Student: The target is the bacterial phosphocarrier protein HPr: MLERKITIQNKLGIHARPASLLAKEAIKFKSQCFVIKKGNKFNCKSIMSILSMGGKQGEEVSLEILGEDEREAFESLIALFESNFGE

The starting nanobody is: QLQLVESGGGLVQAGGSMRLSCAASRNLYGYERGWHRQAPGKQRELVAKILAVIKNYADSVKGRFTISRDNTKNTVYLQMNSLKVEDTAVYYCAALDYRNGETYWGQGTQVTVSS

The two are predicted to dock like this:
Amino acid sequence: MLERKITIQNKLGIHARPASLLAKEAIKFKSQCFVIKKGNKFNCKSIMSILSMGGKQGEEVSLEILGEDEREAFESLIALFESNFGE
Amino acid sequence: QLQLVESGGGLVQAGGSMRLSCAASRNLYGYERGWHRQAPGKQRELVAKILAVIKNYADSVKGRFTISRDNTKNTVYLQMNSLKVEDTAVYYCAALDYRNGETYWGQGTQVTVSS
């Protein structure tokens, strides 16, 4: 299992576009991919789950990845967060 | 020790198509991969880049060029359609580690578009 704390830097938070990009990338991997916010797990492979998380600029979340391709998934999804989903 | 190897360049007629490839010596899942070009007498300019599912293109190539990646081969492609004489340049592939800002470059491949 791989885990990393991330601060959301997007000015509009994790709105529909970042949520869609996160889900589209996460579904490529066999690993379980979750974002943890205030102790709650949100499925990265579900746009609706990510939107229900509602992360705002400045909020801290954790990315948690577990599976056979967890290293590849971790590197790809971390890069999405660190690039602010291209925004 | 990261190495990028470009292939696929050459001579093509205007209106034609060409595909460039850039193979990396290892897995680059966490990298932004891209293509830049430098025409004679001009500065190197971004053509296209890809990070995970995010793709971006220069305005001059939108609708004609497509970037894609095959992670099983550690390779990034640039499909160039409807080529114009002004697309003539040396094309360089690039890999950017977004987390530390380091950029790695290939040696370049010549693309020449004749009218």
């Amino acid at each position: 299992m791989l885990e990393r704390k991330i601060t959301i830097q997007n000015k509009l938070g994790i709105h529909a576009r970042p949520a869609s990009l996160l889900a589209k990338e996460a579904i490529k991997f066999k690993s379980q991919c979750f974002v943890i916010k205030k102790g709650n797990k949100f499925n990265c492979k579900s746009i609706m789950s990510i939107l229900s998380m509602g992360g705002k600029q400045g909020e801290e979340v954790s990315l948690e990845i577990l599976g056979e391709d967890e290293r590849e998934a971790f590197e790809s999804l971390i890069a999405l967060f660190e690039s602010n989903f291209g925004e | 020790q990261l190495q990028l190897v470009e292939s696929g360049g050459g001579l093509v007629q205007a209106g034609g198509s060409m595909r460039l490839s850039c193979a990396a010596s290892r897995n680059l899942y966490g990298y932004e991969r891209g293509w830049h070009r430098q025409a004679p007498g001009k500065q190197r300019e971004l053509v296209a880049k890809i990070l995970a599912v995010i793709k971006n293109y220069a305005d001059s190539v939108k609708g004609r060029f497509t970037i894609s990646r095959d992670n099983t081969k550690n390779t990034v492609y640039l499909q160039m359609n409807s080529l114009k004489v002004e697309d003539t340049a040396v094309y360089y592939c690039a890999a950017l580690d977004y987390r530390n800002g380091e950029t790695y470059w290939g040696q370049g491949t010549q693309v020449t578009v004749s009218s």

Tutor: All the structures and binding effects here are predictions from modelled interfaces, not measurements.

Student: What does A52Y do in the binder's CDR2?

Tutor: It ranks far worse than the start, so alanine stays. Ala52 fits against Glu25 and Leu80 on the target's helices, whereas the tyrosine variant cannot be placed reliably. A space suited to a methyl group probably has no room for an aromatic ring.

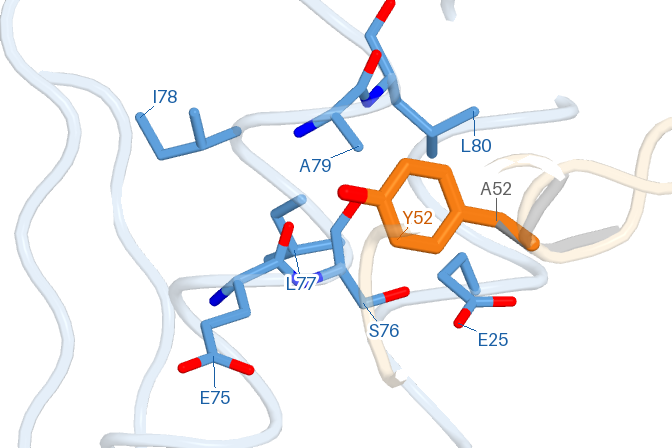
A52Y is laid onto the earlier pose, with the old side chain gray, the new one orange and target residues, including Glu25 and Leu80, blue. Dashes in these pictures mark polar contacts in a single prediction; the text counts only contacts that most of the models share.

Student: What about R33V in CDR1 together with D97Y in CDR3?

Tutor: Predicted affinity is much higher, making this the best design so far. Asp97 has no stable contact, but Tyr97 lies against the target's Glu75 and hydrogen-bonds to it. The binder's Arg99 also gains a salt bridge to Glu75 and contact with target Ile78, though it comes near the target's positive Arg4. Replacing an acid near Glu75 plausibly helps. Position 33 makes no lasting contact before or after, but the changes come together, so neither gets sole credit.

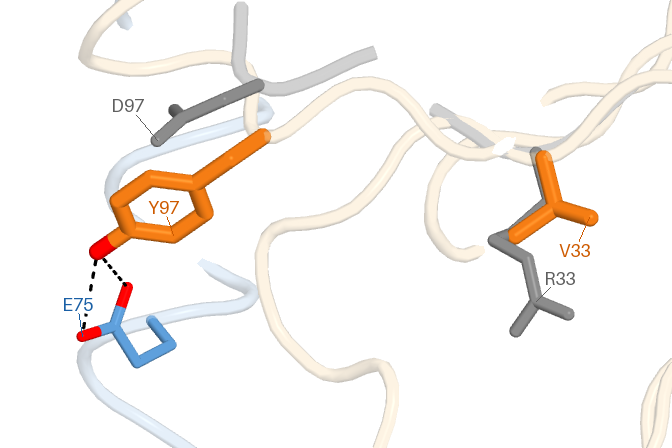
The R33V and D97Y variant is shown with target Glu75.

Student: How does Y98I fare on top of those?

Tutor: It ranks higher and is carried forward. In CDR3, Tyr98 rests on the target's Glu82 and Ser83, while Ile98 keeps Glu82 and trades Ser83 for Ala79. A branched hydrocarbon may suit that small nonpolar spot on the helix better.

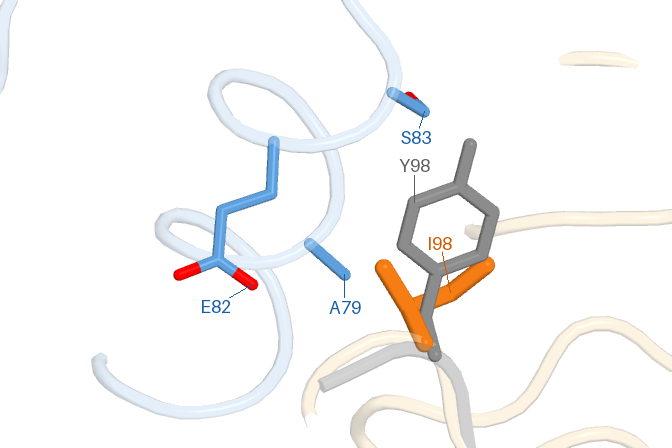
Y98I appears beside target Ala79, Glu82 and Ser83.

Student: And Y97N?

Tutor: This is a poorer predicted binder than the best design so far. Tyrosine's hydrogen bond and packing with target Glu75 disappear, and Asn97 finds no steady partner. Asparagine can form hydrogen bonds, but it is probably too short here. Tyr97 stays.

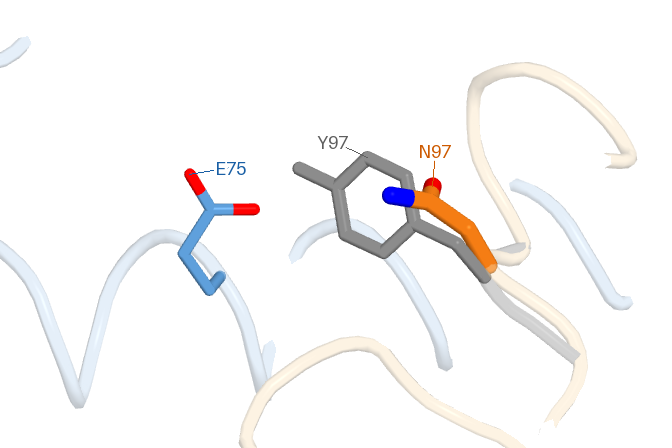
Y97N is shown with target Glu75.

Student: What happens with L51N and A52V, both in CDR2?

Tutor: The pair ranks far lower and is dropped. Leu51 only grazes the target's Ala79 and Ser83, and Ala52 sits against its Glu25 and Leu80. With both changed, no dependable binding arrangement emerges. Added polarity at 51, added bulk at 52, or both could be responsible.

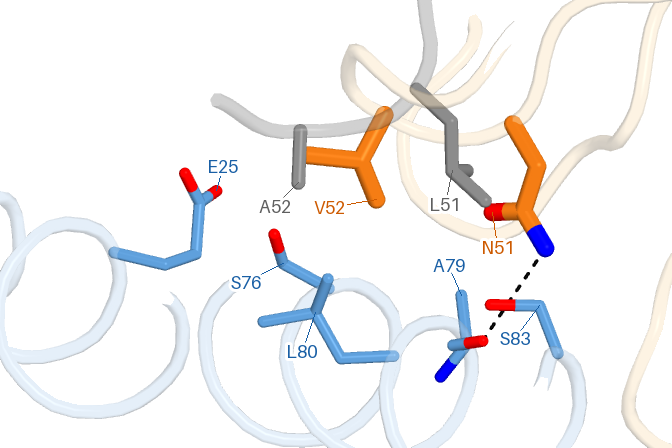
L51N and A52V are drawn with target Glu25, Ser76, Ala79, Leu80 and Ser83.

Student: How about Y29K in CDR1?

Tutor: It is expected to be a much weaker binder, so tyrosine remains. The binder's Tyr29 leans on the target's Phe29, in a loop, and Glu72, in a helix. The lysine variant has no convincing fit. Although its charge might suit Glu72, a flexible chain seems a poor substitute for a flat ring.

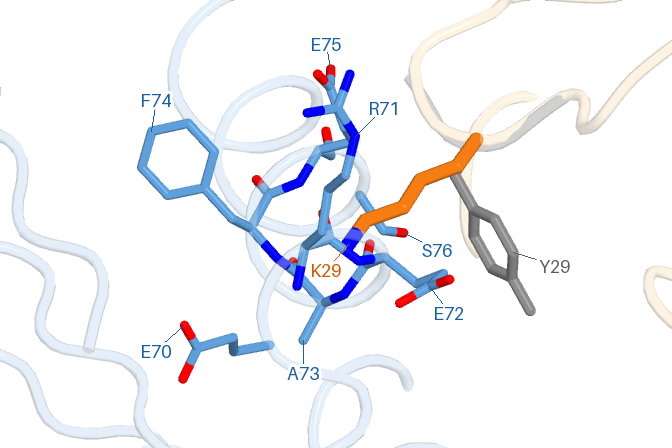
Y29K is overlaid on the earlier pose near target Glu72, Glu75 and Ser76.

Student: And Y29R, with N100D in CDR3?

Tutor: That ranks far worse too, and neither change is kept. The ring that meets target Phe29 and Glu72 is gone, and the binder's placement becomes uncertain. Asn100 has no regular contact to lose, which points toward position 29, but a new acid near this acidic surface could also cost something.

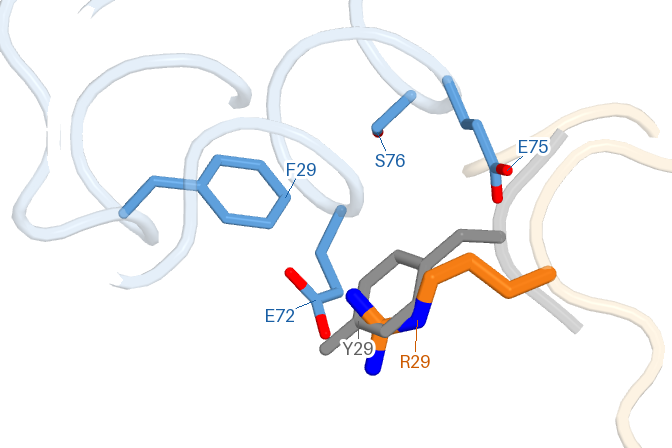
Y29R is shown with target Phe29, Glu72, Glu75 and Ser76.

Student: What does Y29H give?

Tutor: Predicted affinity is lower, so Tyr29 stays, though the drop is smaller than with lysine. His29 still touches the target's Phe29 and Glu72. An aromatic ring appears to preserve the arrangement, with tyrosine's larger, less polar one perhaps filling it better.

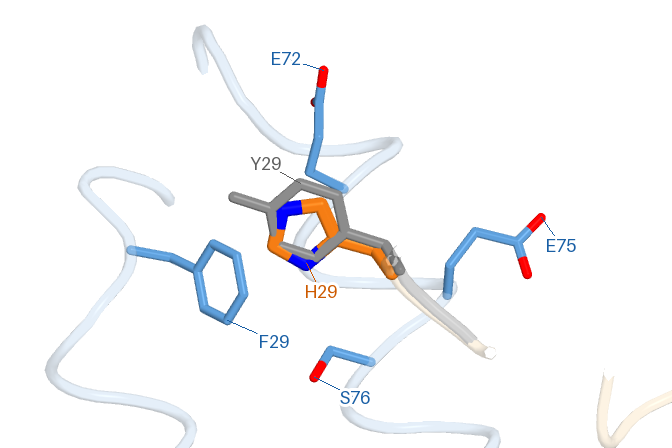
Y29H appears with target Phe29, Glu72, Glu75 and Ser76.

Student: What about V53K in CDR2?

Tutor: It is a far poorer predicted binder and is set aside. Val53 nestles among the target's Leu21, Lys24 and Glu25, and its backbone hydrogen-bonds to Glu25. With lysine, the complex cannot be modelled with confidence. The long side chain may crowd this helix, and its charge may be repelled by Lys24.

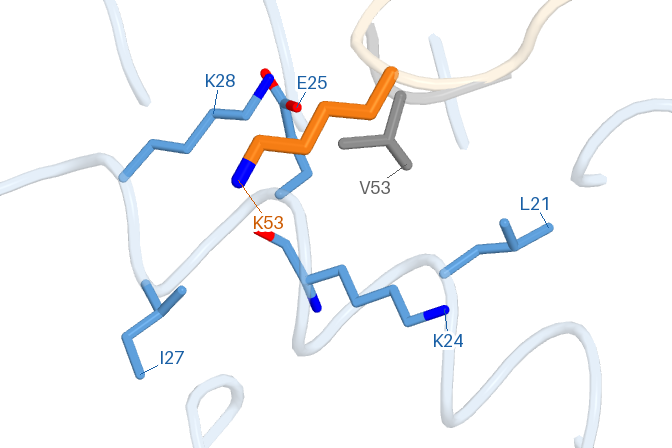
V53K is laid onto the earlier pose beside target Leu21, Lys24, Glu25 and Lys28.

Student: How does A52V do by itself?

Tutor: It ranks far below the best design so far. Alanine's fit against target Glu25 and Leu80 gives way to an unresolved placement, suggesting that even two extra methyl groups are too much. This change could explain the earlier result with L51N, whose own effect remains unknown.

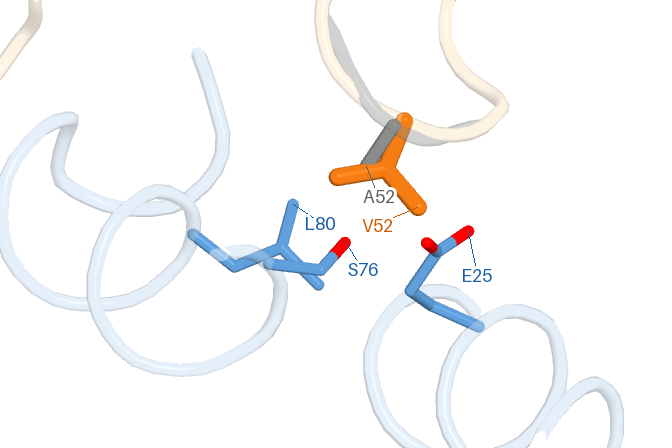
A52V is superimposed on the earlier pose with target Glu25, Ser76 and Leu80.

Student: And A52L?

Tutor: Predicted affinity is again much lower, and Ala52 stays. Leucine is chemically compatible with the target's Leu80, yet no trustworthy arrangement replaces alanine's contacts there and at Glu25. Since tyrosine, valine and leucine all fare alike, size is the likely limit.

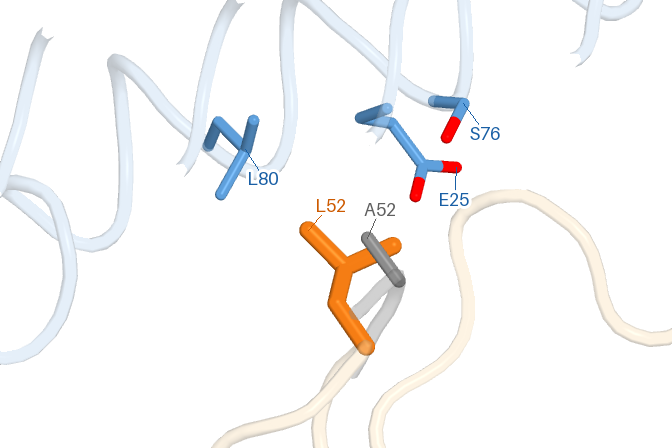
A52L is drawn with target Glu25, Ser76 and Leu80.

Student: What does K55I do in CDR2?

Tutor: This variant is expected to be a stronger binder and becomes the best design so far. Neither Lys55 nor Ile55 touches the target consistently. The change swaps a positive charge for a branched nonpolar side chain, but the contacts do not explain the gain.

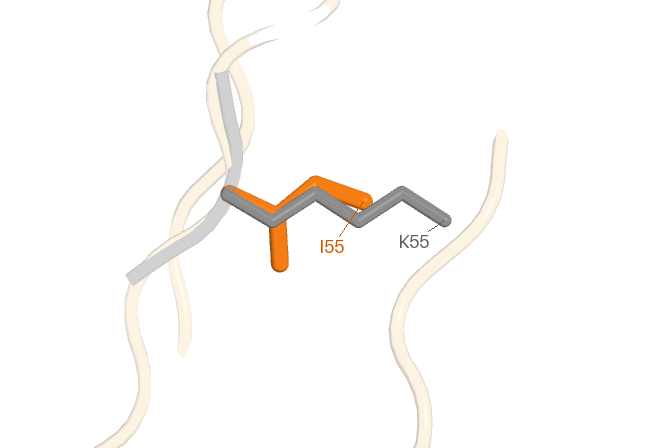
K55I is shown with no target residue close enough to draw.

Student: What about I98V and R99K together in CDR3?

Tutor: The variant ranks lower, so Ile98 and Arg99 remain. Val98 meets the target's Ala79 and Glu82 as isoleucine does. Lys99, however, loses arginine's salt bridge to target Glu75 and its contact with Ile78, while staying near the like charge of Arg4. Arginine's reach and broad charged tip may matter, though valine's smaller size could contribute too.

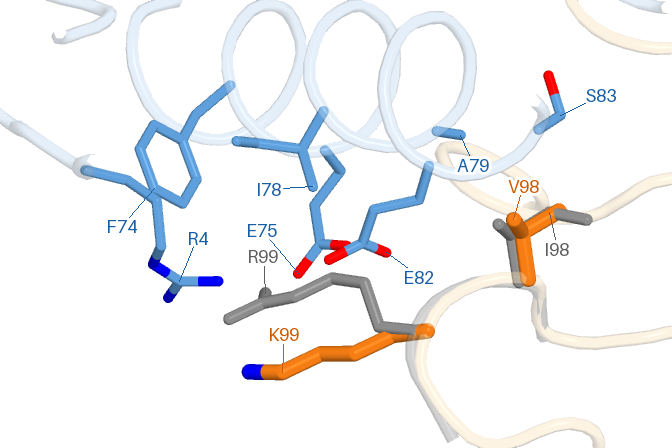
I98V and R99K appear with target residues including Arg4, Glu75, Ile78, Ala79 and Glu82.

Student: How does Y29H fare now that the binder carries Ile55?

Tutor: It is once more a poorer predicted binder and is not kept. Histidine retains tyrosine's partners on the target, Phe29 and Glu72, so the difference probably lies in how well each ring covers them.

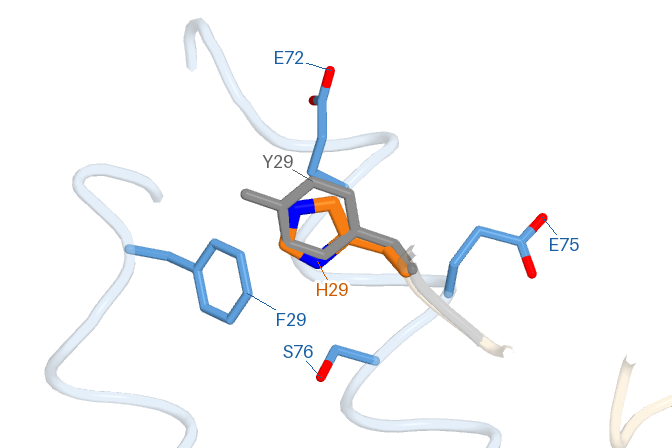
Y29H is drawn beside target Phe29, Glu72, Glu75 and Ser76.

Student: What happens with G30K in CDR1 plus V53Y in CDR2?

Tutor: Predicted affinity is far lower, and both are discarded. Gly30 just brushes the target's Glu75, Ser76 and Ala79, while Val53 sits against its Leu21, Lys24 and Glu25. The variant has no well-defined position on the target. Both changes add bulk, so either might push the surfaces apart.

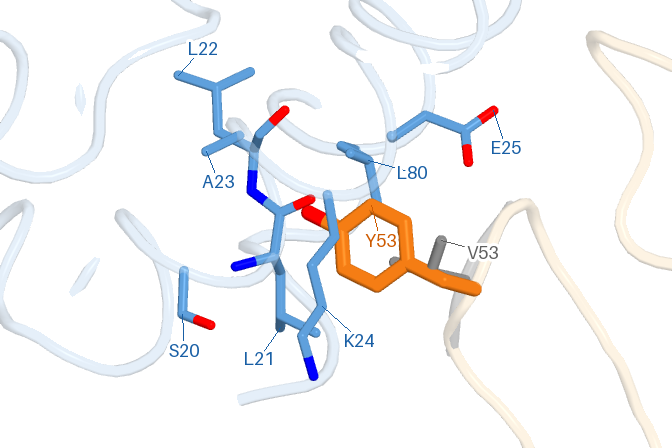
V53Y is laid onto the earlier pose near target Leu21, Lys24, Glu25 and Leu80.

Student: And L51T with Y97N?

Tutor: This combination ranks much worse and is not adopted. Leu51 lightly touches target Ala79, Leu80 and Ser83, and Tyr97 hydrogen-bonds to Glu75, but the variant yields no credible complex. Y97N alone costs less, hinting that the smaller, more polar threonine adds to the loss, although that comparison lacks Ile55.

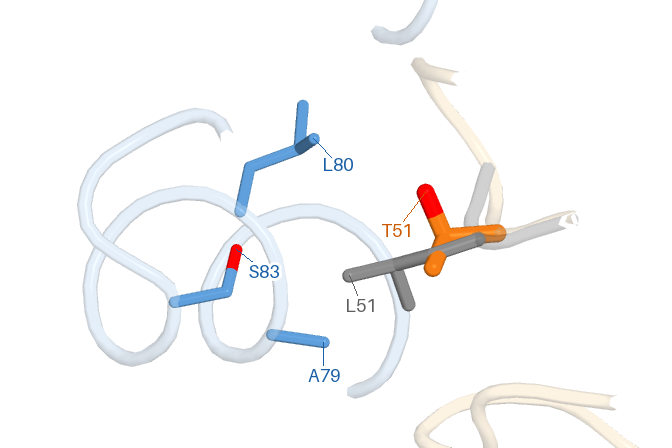
L51T is overlaid on the earlier pose with target Ala79, Leu80 and Ser83.

Student: What does Y97A do?

Tutor: It is expected to be a weaker binder, so Tyr97 stays. Alanine loses the hydrogen bond and packing with target Glu75, and the binder's Arg99 also loses its salt bridge to Glu75 and its contact with Ile78. The tyrosine may therefore help position the neighbouring part of CDR3.

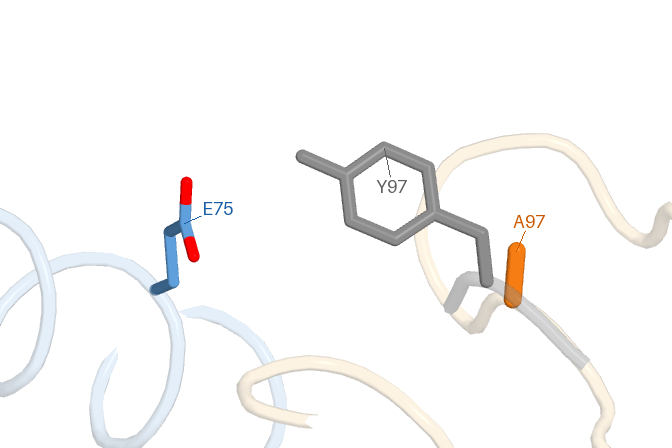
Y97A is shown with target Glu75.

Student: Which design ranks best overall?

Tutor: The one carrying R33V, K55I, D97Y and Y98I ranks far above the start and has a confidently predicted interface. Its sequence is: QLQLVESGGGLVQAGGSMRLSCAASRNLYGYEVGWHRQAPGKQRELVAKILAVIINYADSVKGRFTISRDNTKNTVYLQMNSLKVEDTAVYYCAALYIRNGETYWGQGTQVTVSS

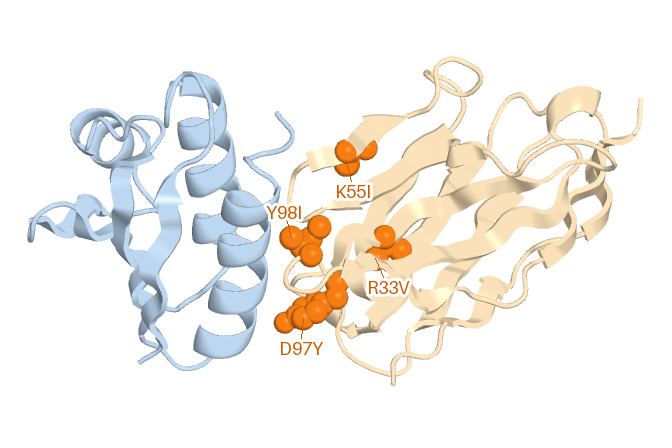
The whole final complex shows the target in pale blue, the binder in pale orange and the side chains that differ from the start as orange spheres.

Student: So what does this target want from a binder?

Tutor: The predictions favor a close fit to its helices from all three CDRs. In CDR1, that means a large aromatic ring, Tyr29, against the target's Phe29 and Glu72. In CDR2, it means compact nonpolar side chains: tiny Ala52 against target Glu25 and Leu80, Val53 against Leu21, Lys24 and Glu25 with a backbone hydrogen bond to Glu25, and Ile54, never varied here, against Leu21, Leu80 and Phe85.

In CDR3, they favor side chains long enough to engage the target's Glu75, with Tyr97 giving a hydrogen bond and Arg99 a salt bridge. Between them, aliphatic Ile98 covers target Ala79 and Glu82. Isoleucine also outranks lysine at binder position 55, without an evident contact.

They argue against enlarging the binder's Ala52, putting a long charged side chain at 53, replacing Tyr29 with a basic residue or a smaller ring, and shortening Tyr97. Although much of this site is acidic, positive charge is not predicted to make up for a poor fit.